# Designing a minibinder against a Sphingobacterium SRPBCC domain-containing protein

Target sequence: MEEIPIIAKARIQILKPIEEVFDAIVNPDRINKYFVAHSTGILKSNTTVQWKFPEFEEFYPIHCKDIIPNEKISFNWDPANPQMTVDIALEQAGDATIVTVKEGNFSDHKDAVQQAIGQTEGWANFLVCLKAYLEYGINLRNGAFDFIRDNHSQ

Starting binder sequence: MKTKEEILKILKEAMEELEEYPIPLVFILKIGKDTWLLSITEKYVVVSRAGRPEFFNKDKKPVKWKVKDKEEILKALKEVVEYLKKEAKK

A model of the two together, with the target as the first chain:
Amino acid sequence: MEEIPIIAKARIQILKPIEEVFDAIVNPDRINKYFVAHSTGILKSNTTVQWKFPEFEEFYPIHCKDIIPNEKISFNWDPANPQMTVDIALEQAGDATIVTVKEGNFSDHKDAVQQAIGQTEGWANFLVCLKAYLEYGINLRNGAFDFIRDNHSQ
Amino acid sequence: MKTKEEILKILKEAMEELEEYPIPLVFILKIGKDTWLLSITEKYVVVSRAGRPEFFNKDKKPVKWKVKDKEEILKALKEVVEYLKKEAKK
């Protein structure tokens, strides 16, 4: 009867103020320096923006749920599974920020553990790229996934 | 027939959006039991089975058509319709 939730989860501490971390995630002119190739707008509650990743030609719709300044960024980006959410929580830790990303629940999905493992890997990479950008001014993601590009077209 | 009608609706909807709104345009399409993502960009028309980005699944590839203007976008959309008809038979 009761199901154990299967959730992708990743955490990091970023040595920057919470306001700077929040802005770097929601702002299209900042997230495009460490994570996406393009974002069509600021993340705002109950709106939709599009993200394009360097390795893919598609734009992925980001259906924002709760976007709470300096606290929470929640959205769905899986159109086949609209009940799924990505939840990014920000917590102040002195002069630093703890960022926790969760995505799920995968319990009812085929290959739930493998899906959660894959998404955990992806979110851990996001967090390291965010930290590199904010603390060192580096786009660590540049070229990092070029090996998955498909250069063939019709 | 329901699936065929759904596929043809995609073409009509995309053509109407191209006249009213700037690129990029993104469509989430339910065709039978499948959900598809259709992206119209300045350089590509791309179709794939809908899902979240999966950065490590190198065996799953979207199908894309290079385009440079609206005329080529419309031509690519007709090919997308034929592609989806073929996929719906599987």

All structures and binding changes here are computed predictions, not measurements.

## P24->E + R52->H + F56->Y

The starting binder is the first template. In its loops, P24 touches target F59, F56 touches target E121, and R52 lies against target W77 and F106, salt-bridging D78 and hydrogen-bonding to Q115 and Q119. Does this design disrupt association?

Yes, predicted association is severely disrupted, and the template stays. No reliable pose emerges. Histidine probably lacks arginine's reach and charge, but any of the substitutions could be responsible.

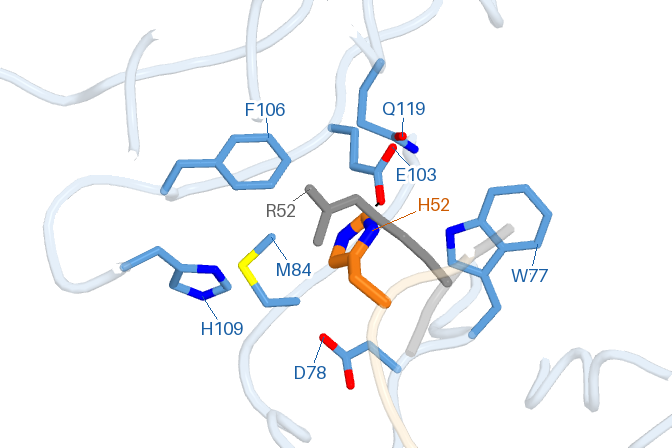
R52->H near target W77, D78 and Q119, with the old side chain gray, the new one orange and target residues blue. Each close-up shows one of several predicted models, with close polar atoms joined by dashes; a bond that most other predictions lack is treated as absent in the text.

## V26->I + E54->D

Binder V26, on strand 1, meets target Q50, F59 and P61, while loop residue E54 grazes target F56 and Q119. Would these substitutions mature affinity?

No, predicted affinity erodes. I26 adds target Y60 and D54 only brushes target F56, while binder S48 loses its hydrogen bond to target E58. Small losses elsewhere may outweigh the added contact.

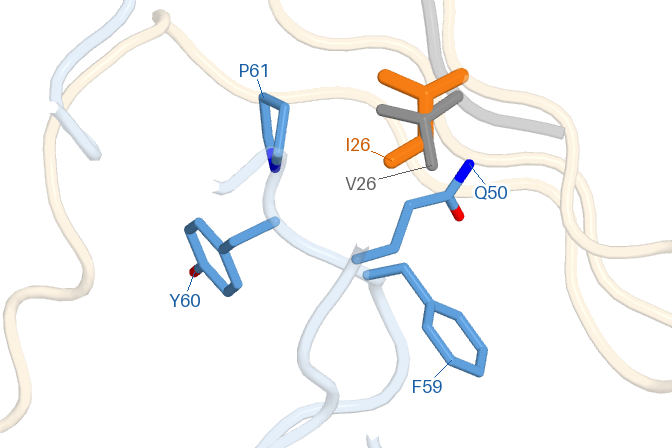
V26->I beside target Q50, F59, Y60 and P61.

## S48->K + E54->F + K60->R

Binder S48, on strand 3, hydrogen-bonds to target E58. In the loops, E54 hardly reaches the target and K60 has no stable contact. Is this design harmful or helpful?

Helpful, the prediction suggests, and it becomes the template. K48 salt-bridges target E58 and hydrogen-bonds to Y60, F54 nestles among target F35, W77, Q119, G122 and W123, and R60 stays free. Charge pairing and burial of a ring in an aromatic pocket plausibly both contribute.

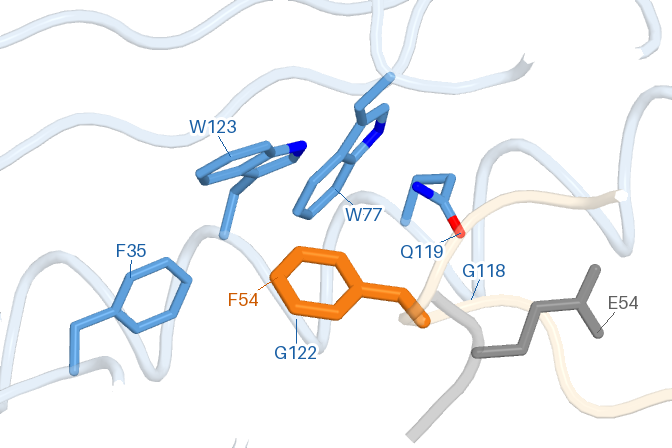
E54->F among target F35, W77, G122 and W123.

## L37->A + F54->M

Binder L37, on strand 2, rests on target E58 and Y60, and F54 fills the aromatic pocket. Do these substitutions disrupt association?

Yes, modelled association suffers badly. A37 loses touch with the target, and M54 only skims target F56. Alanine seems too short, and flexible methionine a poor replacement for a flat ring.

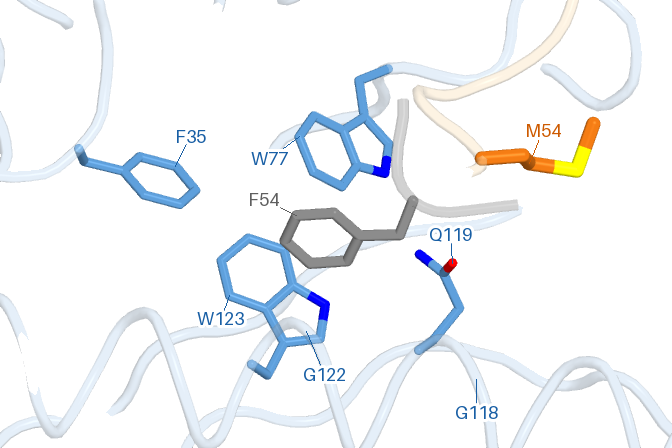
F54->M near target F35, W77 and W123.

## I28->V + K48->L + A50->E

Binder I28, on strand 1, and A50, in a loop, flank target P79, while K48 bonds with target E58 and Y60. Is this an affinity-maturing change?

No, predicted affinity collapses, leaving no trustworthy pose. Leucine cannot form a salt bridge, and E50 may bring an unfavorable charge near target D78, though neither effect is isolated.

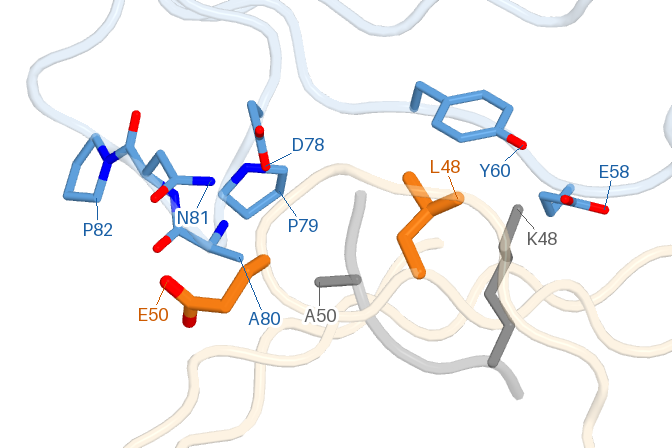
K48->L + A50->E laid onto the template's pose, near target E58, Y60, D78 and P79.

## I10->V + Y21->K + T41->S

Binder I10, in helix 1, and Y21, in a loop, make no lasting target contact. Loop residue T41 touches target F59. Do these substitutions harm or help?

They help, by prediction, and this design becomes the template. S41 still touches target F59, while V10 and K21 remain outside the interface. The contacts do not explain the gain.

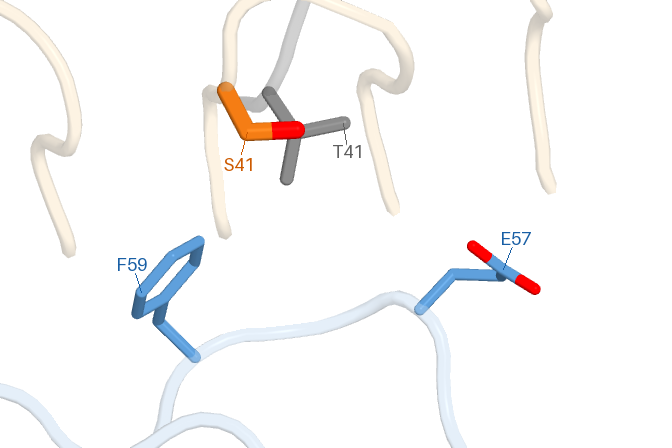
T41->S beside target E57 and F59.

## I28->F + Y44->V + G51->I

Binder I28 touches target P79, Y44 on strand 3 leans on target E57, and loop residue G51 grazes target Y60 and W77 through P79. Is association disrupted?

Yes, severely in the prediction. F28 adds target P61 and V44 retains E57, but I51 only brushes Y60, and binder R52 loses its hydrogen bond to target Q119. A branched side chain replacing glycine may distort this loop.

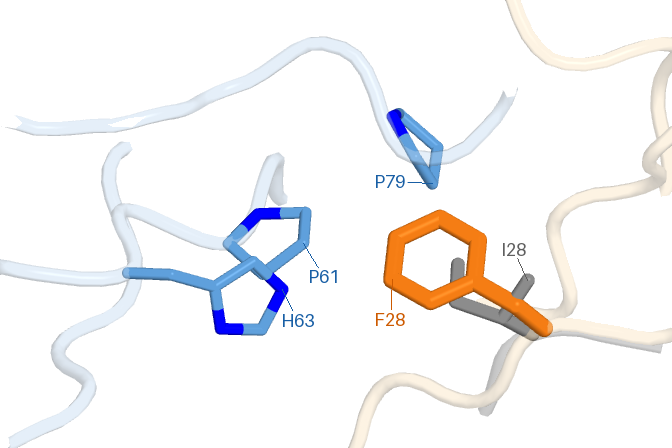
I28->F near target P61, H63 and P79.

## R52->Y + K64->R

Binder R52 bonds with target D78, Q115 and Q119, and K64, on strand 4, touches target E57. Would this pair mature affinity?

No, computed affinity drops steeply. R64 adds target H152 and S153. Y52 still lies against target W77 and F106 and hydrogen-bonds to D78, but the salt bridge and glutamine hydrogen bonds disappear. This acidic site probably needs a positive charge.

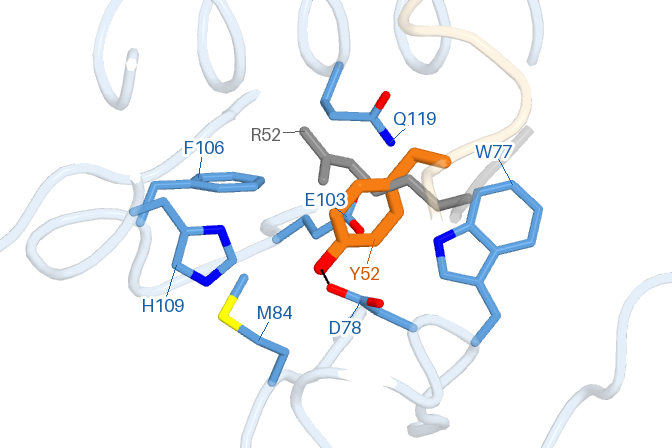
R52->Y among target W77, D78, E103 and F106.

## T35->R + F54->I + K64->F

Binder T35, on strand 2, touches target A80, F54 occupies the aromatic pocket, and K64 meets target E57. Is the combination harmful or helpful?

Very harmful, the prediction indicates. R35 shifts to target P82 and F64 adds D150 and H152, but I54 merely grazes Q119. As with methionine, an aliphatic side chain leaves the pocket empty, a likely cause of the loss.

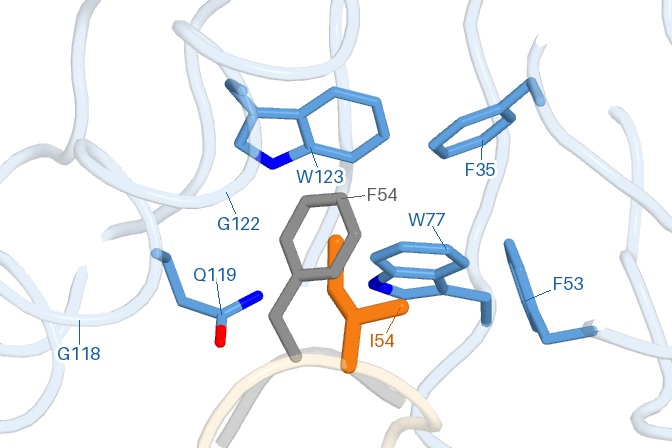
F54->I near target F35, W77, Q119 and W123.

## T3->S + I23->L

Neither binder T3, in helix 1, nor I23, in a loop, holds a contact with the target. Does changing them disrupt association?

No, predicted association is promoted, and this design becomes the template. Neither new residue engages the target, so the contacts offer no explanation.

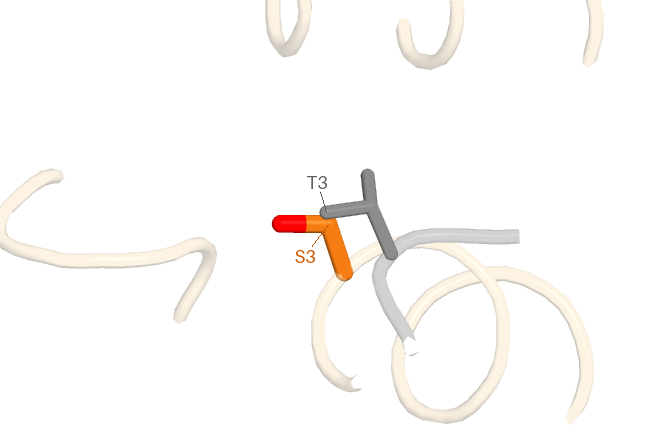
T3->S, with no target residue close enough to draw.

## M15->E + I28->T + A88->L

Binder M15 and A88 sit in helices outside the interface, while I28 touches target P79. Would these substitutions count as affinity-maturing?

No, predicted affinity stays about flat, and the template stands. E15 and L88 remain unengaged, T28 only brushes target P79, and binder L37 picks up target P61. Position 28 appears to contribute little.

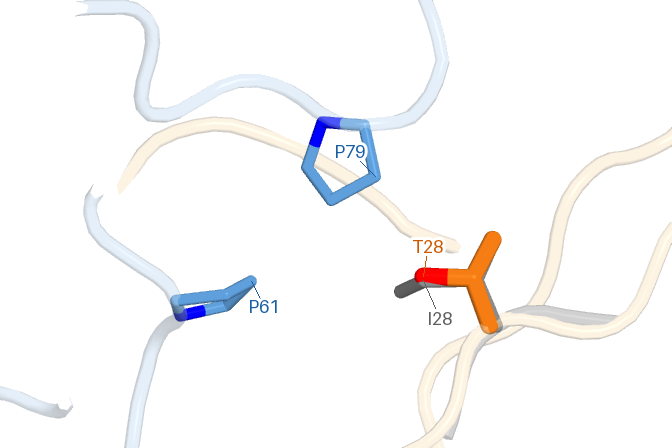
I28->T near target P61 and P79.

## Y44->F + K48->R + K64->R

Binder Y44 and K64 touch target E57, and K48 bonds with target E58 and Y60. Is this design harmful or helpful?

Neither, going by the prediction, so the template remains. F44 and R64 keep target E57, with R64 adding H152. R48 retains the salt bridge but loses the hydrogen bond, suggesting that charge matters more. Tolerance of R64 here also points to R52->Y as the earlier liability.

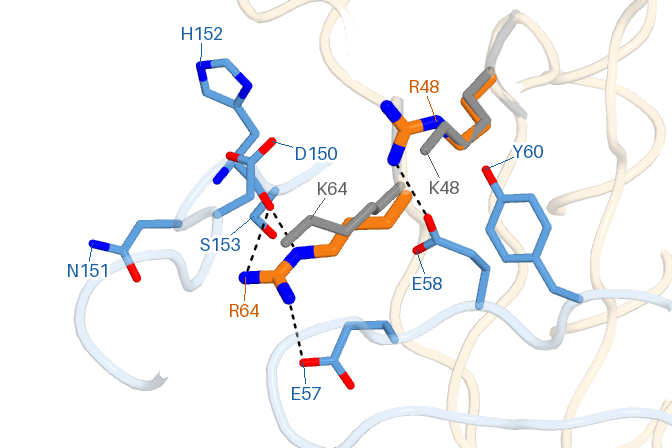
K64->R + K48->R near target E57, E58, Y60 and H152.

## S41->F + F55->L + K61->L

In the binder's loops, S41 touches target F59, F55 rests on target Q115 with a backbone hydrogen bond to Q119, and K61 hydrogen-bonds to the backbone of target S153. Do these substitutions disrupt association?

Yes, modelled association is greatly weakened. F41 adds target K52 and E57, L55 hardly reaches Q119, and L61 moves to H152. The lost hydrogen bonds, or crowding at position 41, could be responsible.

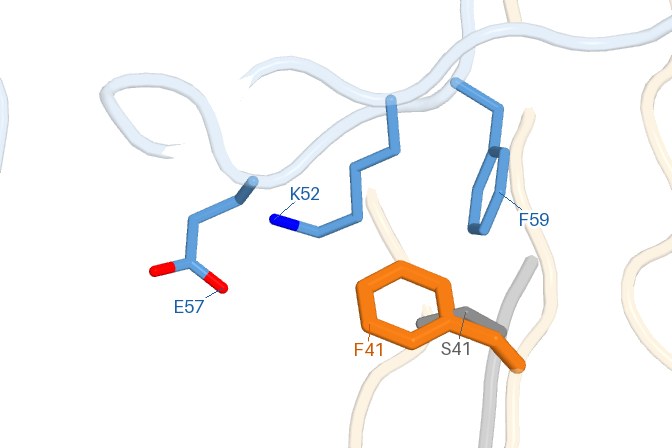
S41->F beside target K52, E57 and F59.

## V26->W + F56->Y

Binder V26 meets target Q50, F59 and P61, and F56 touches target I148. Would this design mature affinity?

No, expected affinity barely moves, and the template is kept. W26 trades target F59 for T48 and H63, while Y56 loses its contact. Position 26 seems to have room for bulk, although gains and losses may cancel.

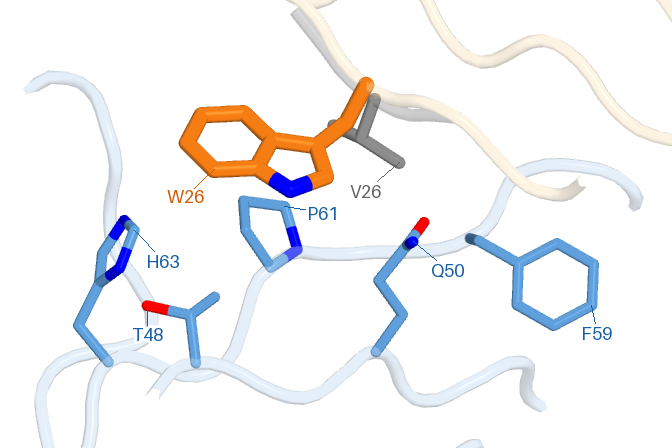
V26->W near target T48, Q50, P61 and H63.

## Y44->R + R52->I

Binder Y44 leans on target E57, while R52 salt-bridges target D78 and E103 and hydrogen-bonds to Q115 and Q119. Is this pair harmful or helpful?

Very harmful, as computed. R44 gains a salt bridge to target E57, but I52 loses arginine's polar bonds and its contact with W77. The new charge pair apparently cannot replace that network.

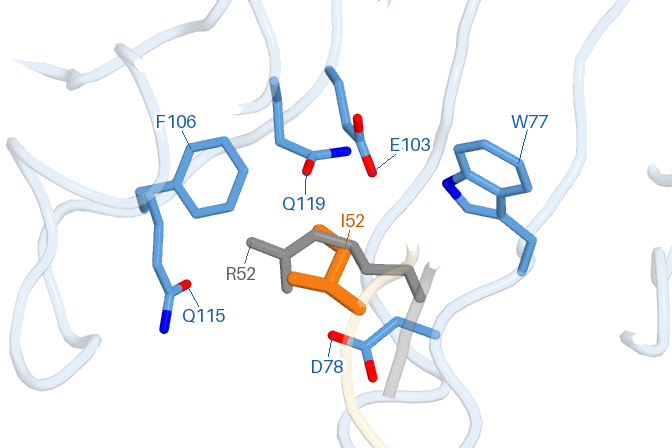
R52->I among target W77, D78, E103 and Q119.

## What does this target want from a binder?

The best design carries T3->S + I10->V + Y21->K + I23->L + T41->S + S48->K + E54->F + K60->R. Its predicted binding is far better than the starting binder's, with a confidently modelled interface.

Final binder sequence: MKSKEEILKVLKEAMEELEEKPLPLVFILKIGKDTWLLSISEKYVVVKRAGRPFFFNKDRKPVKWKVKDKEEILKALKEVVEYLKKEAKK

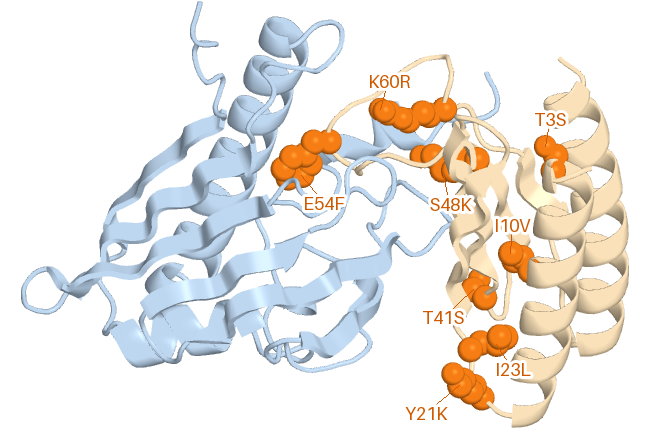
The final complex, with the target pale blue, the binder pale orange and side chains that differ from the start as orange spheres.

The predictions favor a binder loop with arginine at 52, pairing with target D78 and E103, and phenylalanine at 54, filling the pocket lined by target F35, W77 and W123. They also favor lysine or arginine at binder position 48, opposite target E58. Binder P24, V26, L37, S39 and a small residue at 41 cover the target's E58 to P61 stretch, while F55 and K61 supply hydrogen bonds to target Q119 and S153.

Binder positions 26, 28, 44 and 64 appear to tolerate some variation. The predictions argue against replacing R52, putting an aliphatic residue at 54 or removing the charge at 48, and more tentatively against an acid at 50 or bulk at 41 and 51. Because substitutions always come in groups here, each preference remains an inference.